Recognition of a Sorangium cellulosum DUF4351 protein by a nanobody

A surface that mixes charged and nonpolar groups poses a chemical dilemma: a binder gains by covering the hydrocarbon, but pays for any charge that it strips of water and leaves without a partner. The site studied here, on a DUF4351 domain-containing protein from Sorangium cellulosum, was such a surface, with acidic and basic side chains set among prolines, alanines and leucines. All structures and effects described came from a prediction model, not from measurement, and real binding may differ.

Target sequence: MTALGRQGRQAGEREGRQEGQRSTLLKQLRLRFGELPEPVVARVRAADAAQIEGWTERVLTSPTLDDCLTER

Starting nanobody (VHH) sequence: QVQLQESGGGLVQAGGSLRLSCAASGTILSLNDIGWYRQAPGKQREWVAGIFRDGTIVYADFVKGRFTISRDNAKNTVFLQMNSLKPEDTAVYYCNRIPLSPRDEPGPWGKGTQVTVSS

Predicted starting complex, target first:
């Protein structure tokens, strides 16, 4: 009971953090680069945690959206 | 000059399948981000699916697993496999590069390929 409940709670917290990181990245991208094309929004929403983290590290310094999303 | 040519459209019954092709000259498609778009009569052109140069694939929400985009580098061609077609999928389908910012523009639109799905 306790281990199973802990696993469910931990999974929910991980999904919430990933969604929060994704939302924050989208906001930062829009602030820097304006309205995003639909394919780009879809790409960010489908990205894994490593991609989100890498893009988040680059969003403040990349000169263009292409540079941010193409470099890893 | 980059030229993209769409083909593979036709008339099918609902539930049927079609495979569209986007063949390129003047560029290597695997070095570009390519999208499929569609425009039904009286509607704005809308994005359907995309494949980014790193191989990442994305779909519009309305696709719901019915379409598959793919790329064949040897043929310099991008495909859209369309299954479980519905009458609301009736449109002219186009391929073009994906713009990466609001100031970025796609290349010239081709003639497209007509897809007609009868009920």
């Amino acid at each position: 009971m306790t281990a199973l409940g802990r696993q469910g709670r931990q999974a929910g917290e991980r999904e919430g953090r990933q969604e929060g990181q994704r939302s924050t990245l989208l906001k930062q991208l829009r602030l820097r680069f304006g309205e995003l094309p639909e394919p780009v929004v879809a790409r960010v929403r489908a990205a894994d945690a490593a991609q989100i983290e890498g893009w988040t590290e680059r969003v403040l310094t990349s000169p263009t959206l292409d540079d941010c999303l193409t470099e890893r | 000059q980059v030229q993209l040519q769409e083909s593979g459209g036709g008339l099918v019954q609902a539930g049927g399948s079609l495979r569209l092709s986007c063949a390129a000259s003047g560029t290597i498609l695997s070095l570009n981000d390519i999208g499929w778009y569609r425009q039904a009569p009286g509607k704005q052109r809308e994005w359907v699916a995309g494949i980014f140069r790193d191989g990442t694939i994305v779909y519009a929400d309305f696709v719901k697993g019915r379409f598959t985009i793919s790329r064949d580098n040897a043929k310099n061609t991008v495909f859209l496999q369309m299954n479980s077609l519905k009458p609301e999928d009736t449109a002219v389908y186009y391929c073009n590069r994906i713009p990466l910012s609001p100031r970025d523009e796609p290349g010239p639109w081709g003639k497209g390929t007509q897809v007609t799905v009868s009920s």

Residues are numbered sequentially along each chain, not by an antibody convention. In the starting model, the binder's framework residue Trp47 lay against target Glu38, Pro39 and Ala42. From the binder's CDR2 loop, Phe52 and Val58 both met target Pro39 and Arg43, while Arg53 and Asp54 formed salt bridges with target Asp66 and Arg43, respectively. From CDR3, Ile98 rested on target Pro39 and Leu100 on target Asp66. Asp33 of CDR1 sat near the like charge of that same aspartate. Each mutant was made from the best design so far and compared with it.

1. F52L was of interest because it was predicted to impair binding to the target. In CDR2, the ring of Phe52 had lain against target Pro39 and Arg43; with leucine, the model could not place the binder reliably. A flat aromatic face suits both a proline ring and an arginine side chain, so hydrophobicity alone may have been insufficient. Phenylalanine was retained.

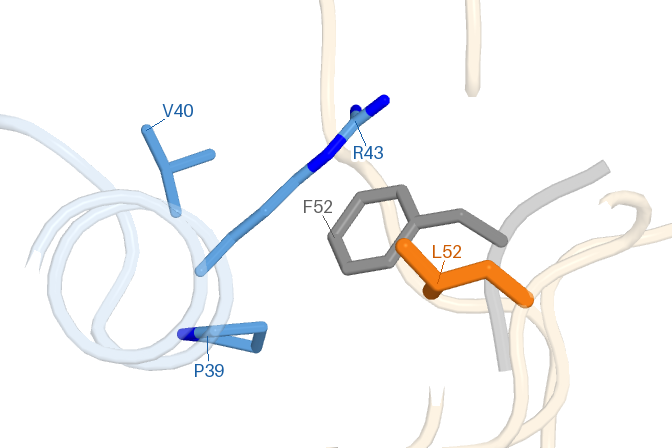
The F52L mutation near target Pro39, Val40 and Arg43, with the old side chain in gray, the new one in orange and target residues in blue. Each close-up shows one of several predicted models, with close polar atoms joined by dashes; the discussion ignores those that don't recur across predictions.

2. With F52V, the complex was expected to form much less readily. Valine is shorter than leucine and presumably even less able to stand in for the ring beside target Pro39 and Arg43. The binder's position was again uncertain, so no new contacts could be assigned. The starting design remained the best so far.

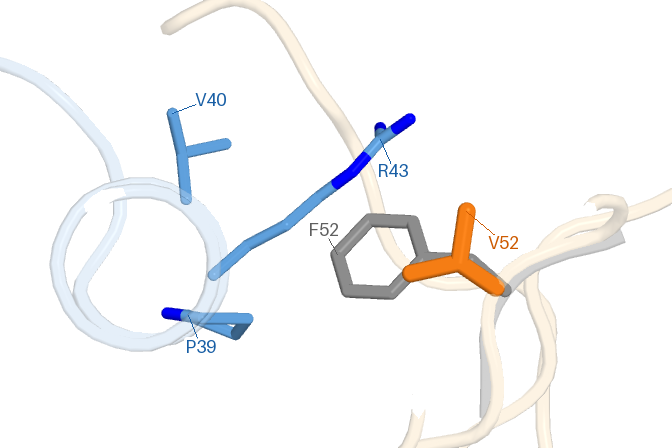
The F52V mutation with target Pro39, Val40 and Arg43.

3. D54E appeared inconsequential for predicted binding. Glutamate kept the salt bridge that Asp54 had made from CDR2 to target Arg43, suggesting that the charge mattered more than the exact length of the side chain. Binder Arg53 also came near the like charge of target Arg72, with no evident net cost. The mutation was not carried forward.

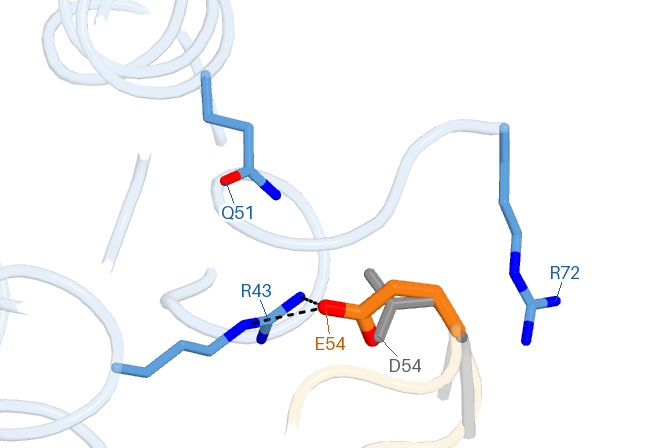
The D54E mutation with target Arg43, Gln51 and Arg72.

4. The L100W substitution enhanced the computed affinity for the target. Leu100, in CDR3, had contacted only target Asp66, whereas tryptophan also reached Val40, Leu65, Leu69 and Thr70. The broad indole probably covered a largely nonpolar patch that leucine had left exposed. Elsewhere, binder Thr56 gained a hydrogen bond to target Arg43. This mutant became the best design so far.

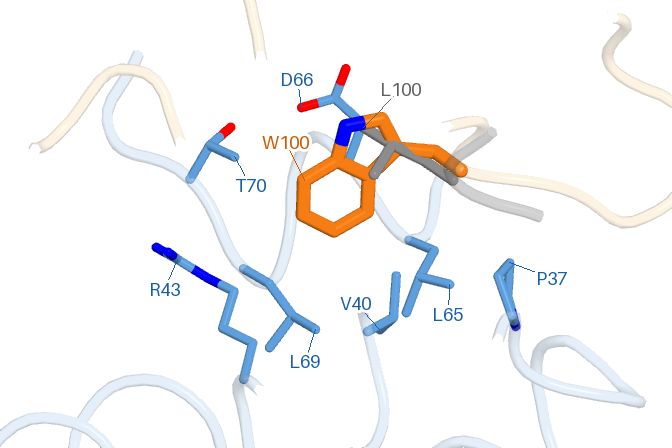
The L100W mutation with target Val40, Leu65, Asp66, Leu69 and Thr70.

5. P102V merited attention because it improved modelled binding. Pro102, also in CDR3, had rested against Glu35 in a loop of the target; valine kept that contact and added target Pro37. The gain could have come from the extra nonpolar contact or from freeing the backbone of proline's constraint, and this mutant could not distinguish the two. Val102 was carried forward with Trp100.

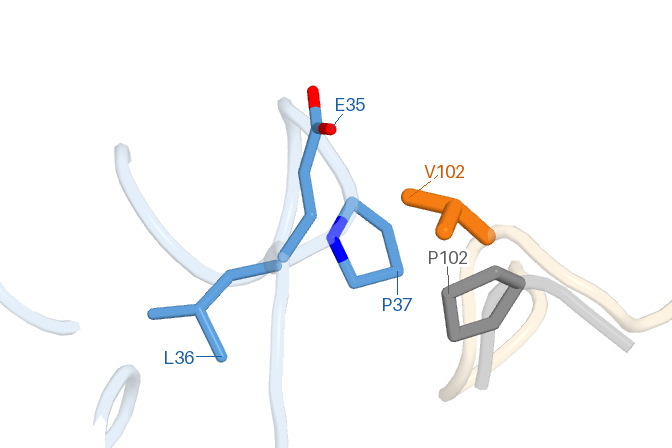
The P102V mutation with target Glu35, Leu36 and Pro37.

6. When the binder underwent I98S, its complex was predicted to form far less readily. Ile98 of CDR3 had pressed against target Pro39, but the small, polar serine made no lasting contact. The binder also lost the salt bridge from Arg53 to target Asp66, the hydrogen bond from Thr56 to target Arg43, and the contact of Trp100 with target Leu65. Isoleucine, which was kept, thus seemed to help seat both loops.

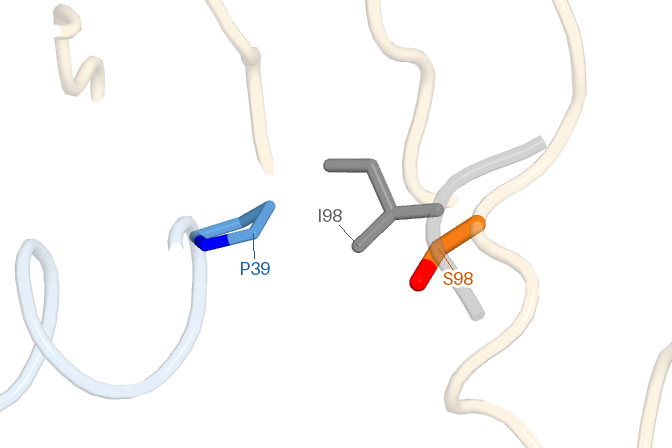
The I98S mutation with target Pro39.

7. T56M appeared beneficial to binding in the model. This CDR2 position exchanged its hydrogen bond to target Arg43 for packing against Arg43, Ala46 and Ala47. Methionine's long, flexible side chain can lie along an arginine and reach the small methyl groups of alanines, and that coverage probably outweighed a hydrogen bond for which water could compete. Met56 joined Trp100 and Val102 in the best design so far.

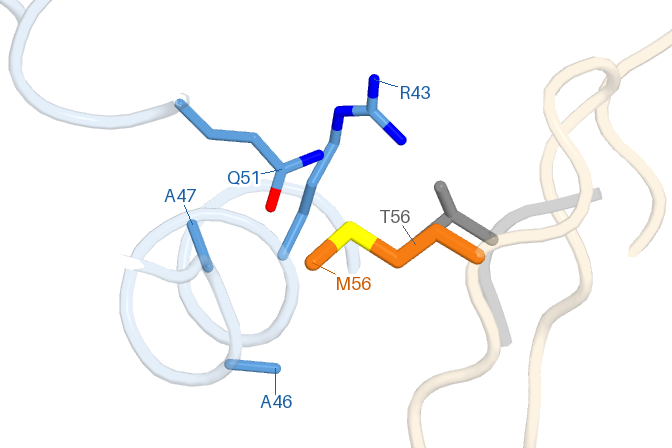
The T56M mutation with target Arg43, Ala46 and Ala47.

8. The D54W substitution sharply reduced predicted affinity. Tryptophan lay against target Arg43, Leu69, Thr70 and Glu71, but the salt bridge to Arg43 was gone, and binder Trp100 lost touch with target Thr70. The wider contact apparently could not repay the loss of a charged partner for the arginine, and the indole may also have disturbed the packing of Trp100. Asp54 was retained.

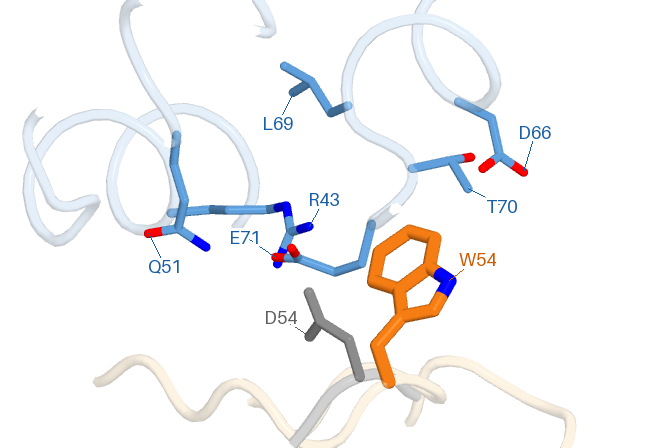
The D54W mutation with target Arg43, Leu69, Thr70 and Glu71.

9. W100L was instructive because it greatly impaired computed binding. Restoring the original leucine gave up target Val40, Leu65, Leu69 and Thr70, leaving only Asp66, and binder Val102 lost its contact with target Pro37. The mutations at positions 56 and 102 evidently could not make up for the missing tryptophan, which stayed in the design.

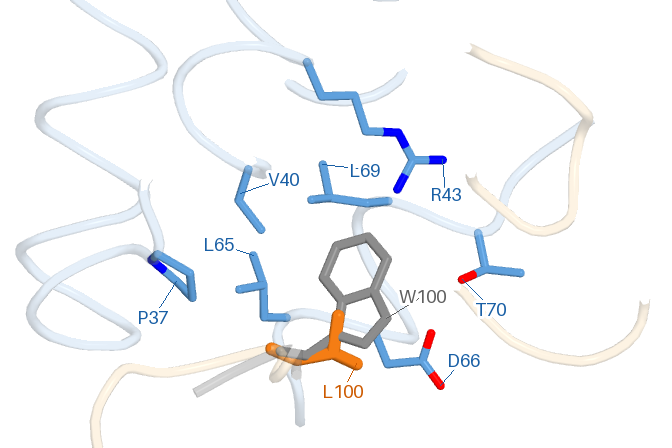
The W100L mutation with target Pro37, Val40, Leu65, Asp66, Leu69 and Thr70.

10. After W100F, the complex was expected to form much less readily. Like leucine, phenylalanine contacted only target Asp66 and missed the patch around Val40, Leu65 and Leu69. Aromatic character alone was therefore unlikely to be what the position required; the size and shape of the fused indole rings seemed to matter. The mutant was set aside.

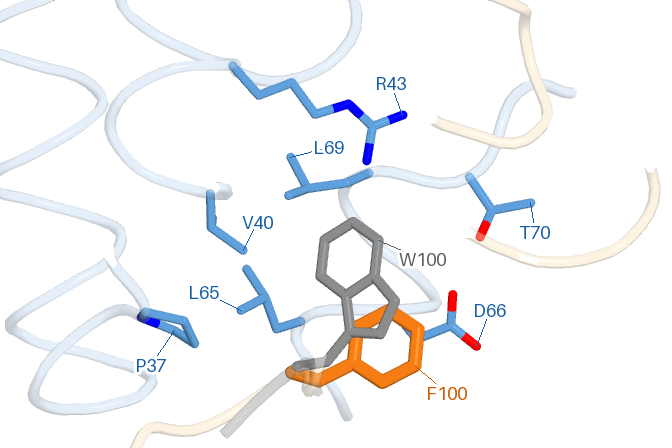
The W100F mutation with target Val40, Leu65, Asp66, Leu69 and Thr70.

11. V102A appeared to be of little consequence for predicted binding. Alanine still touched target Glu35 but no longer reached Pro37. That contact thus seemed dispensable, and the earlier gain from P102V may have owed more to removing proline than to adding valine. With no clear advantage for alanine, Val102 was kept.

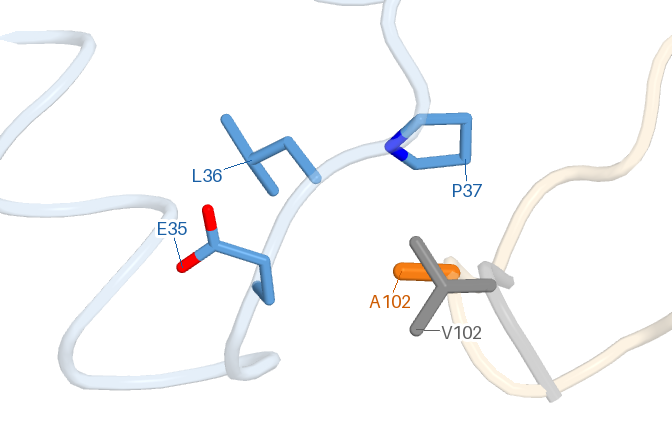
The V102A mutation with target Glu35, Leu36 and Pro37.

12. The W100T substitution reduced the modelled affinity for the target. In place of tryptophan's broad coverage, threonine only grazed target Pro37, Leu65 and Asp66, although binder Val58 picked up a contact with target Pro39. The decline was consistent with uncovering the nonpolar patch, but the contacts did not explain why it was milder than with leucine or phenylalanine. Trp100 was retained.

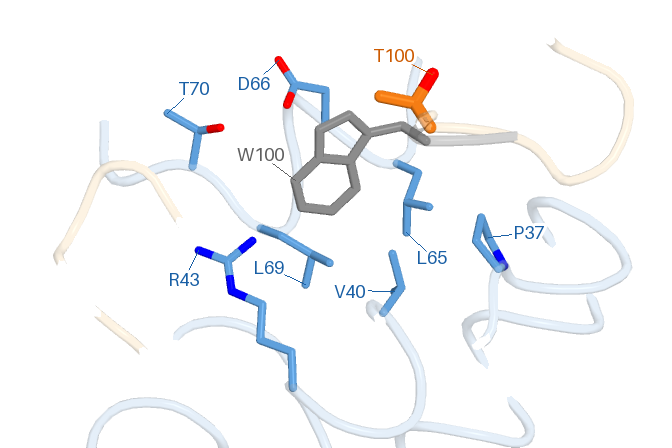
The W100T mutation with target Pro37, Val40, Leu65, Asp66 and Leu69.

13. F52L, now made in the design carrying Met56, Trp100 and Val102, was notable because it severely impaired predicted binding. This time the binder could be placed: leucine kept the contact with target Arg43 but lost Pro39, and binder Trp100 lost target Thr70. The result suggested that the ring was needed to span the proline and the arginine, even with better packing elsewhere. Phe52 stayed.

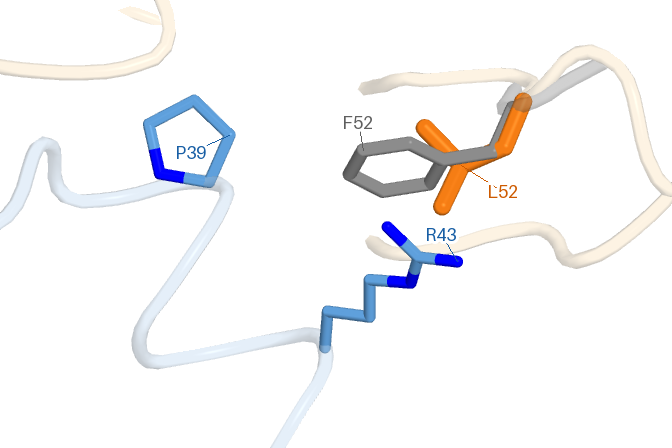
The F52L mutation with target Pro39 and Arg43.

14. With W100I, the complex was computed to form far less readily. Isoleucine met only target Asp66, and binder Val102 lost target Pro37. Binder Val58 gained a contact with target Pro39, as it had in the threonine mutant, so that contact was unlikely to explain threonine's milder effect. Another hydrophobic side chain seemed too small to replace the indole, and the mutation was dropped.

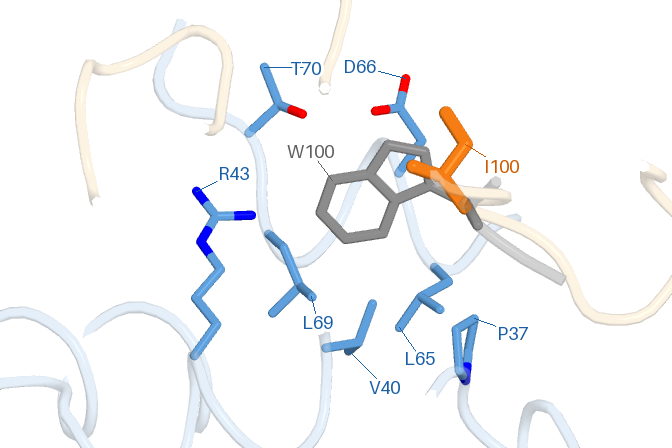
The W100I mutation with target Pro37, Val40, Leu65, Asp66 and Leu69.

15. F52Y appeared to make little difference to modelled binding. Tyrosine remained against target Arg43, and a hydrogen bond to the backbone of Pro39 replaced phenylalanine's packing on that residue. Meanwhile, binder Met56 lost its contact with target Ala46. The shared aromatic ring probably accounted for the tolerance, while the new hydrogen bond brought no net gain. Phenylalanine was kept.

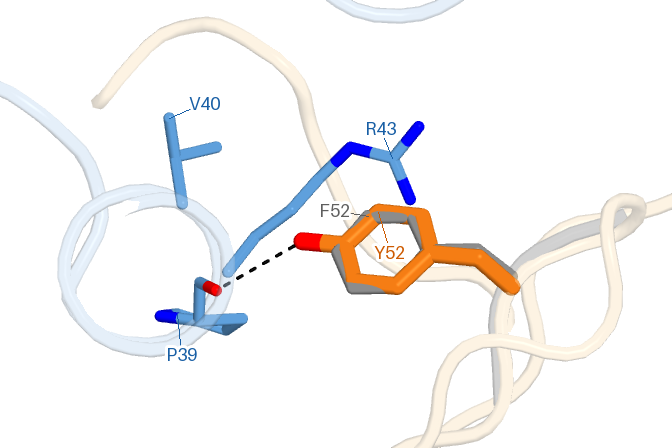
The F52Y mutation with target Pro39, Val40 and Arg43.

16. The D54N substitution lowered the expected affinity for the target. Asparagine is close to aspartate in size but carries no charge; it lost the salt bridge and merely brushed target Arg43 and Glu71. Binder Trp100 also lost target Thr70. Taken with the glutamate and tryptophan mutants, this pointed to negative charge as the useful property at position 54, and aspartate remained.

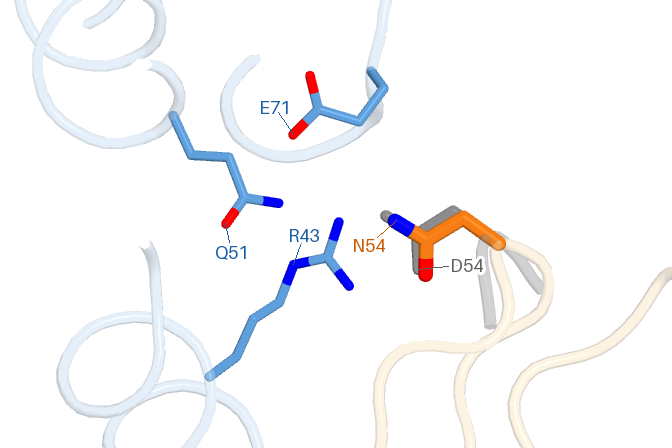
The D54N mutation with target Arg43, Gln51 and Glu71.

17. F52E deserved notice because it strongly impaired predicted binding. The ring's contacts with target Pro39 and Arg43 gave way to a model with no dependable binding arrangement. Although glutamate can in principle pair with arginine, binder Asp54 already served that purpose, and a carboxylate was probably a poor cover for the nonpolar proline. The mutant was discarded.

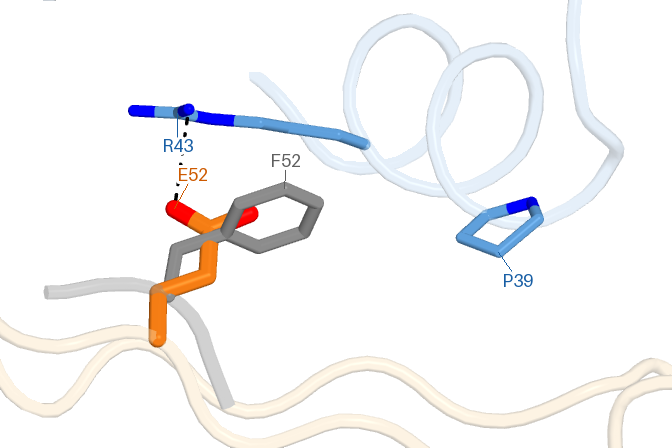
The F52E mutation with target Pro39 and Arg43.

18. When the binder underwent F52I, its complex was expected to form much less readily. Isoleucine lost target Pro39 and made only glancing contact with Arg43, and the salt bridge from binder Asp54 to that arginine disappeared. Binder Trp100 traded target Leu69 and Thr70 for Pro39 and Arg43. These changes suggested that the ring at position 52 also helped hold its neighbors in register. The mutation was not adopted.

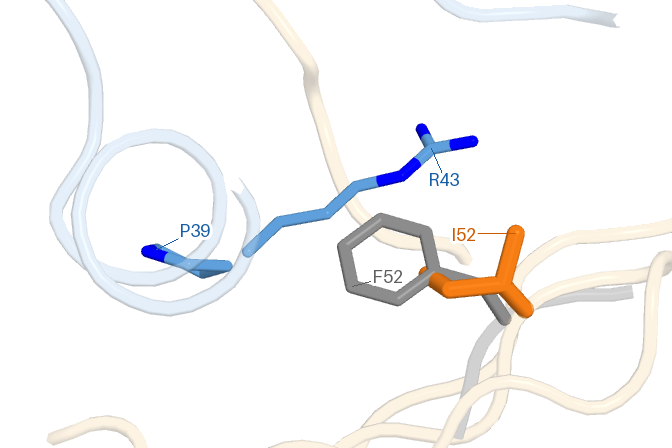
The F52I mutation with target Pro39 and Arg43.

The best design overall carried T56M, L100W and P102V. It was predicted to bind far better than the starting nanobody, and its interface was modelled with confidence.

Final sequence: QVQLQESGGGLVQAGGSLRLSCAASGTILSLNDIGWYRQAPGKQREWVAGIFRDGMIVYADFVKGRFTISRDNAKNTVFLQMNSLKPEDTAVYYCNRIPWSVRDEPGPWGKGTQVTVSS

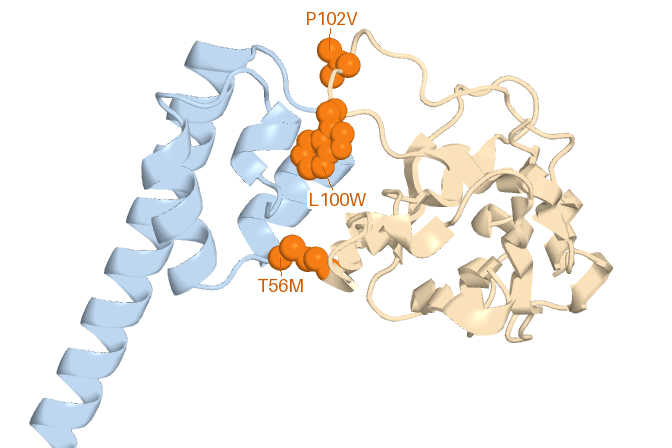
The final complex, with the target in pale blue, the binder in pale orange and the side chains that differ from the start as orange spheres.

For this target, the predictions favored nonpolar coverage together with paired charges. They called for tryptophan at binder position 100, over target Val40, Leu65, Asp66, Leu69 and Thr70, and for phenylalanine or tyrosine at 52, against target Pro39 and Arg43. Position 54 was best served by aspartate or glutamate, paired with Arg43. Isoleucine at 98 suited target Pro39, and methionine at 56 suited Arg43, Ala46 and Ala47, although each was compared with only one alternative. Valine and alanine did about equally well at 102. Binder Trp47, Arg53 and Val58 also lay in the interface, Arg53 in a salt bridge with target Asp66, but were never varied.

The predictions argued against aliphatic or acidic residues at 52, loss of the negative charge at 54, a small polar residue at 98, a smaller side chain at 100, and proline at 102. They favored added bulk where it covered nonpolar surface, but not where it cost target Arg43 its salt bridge.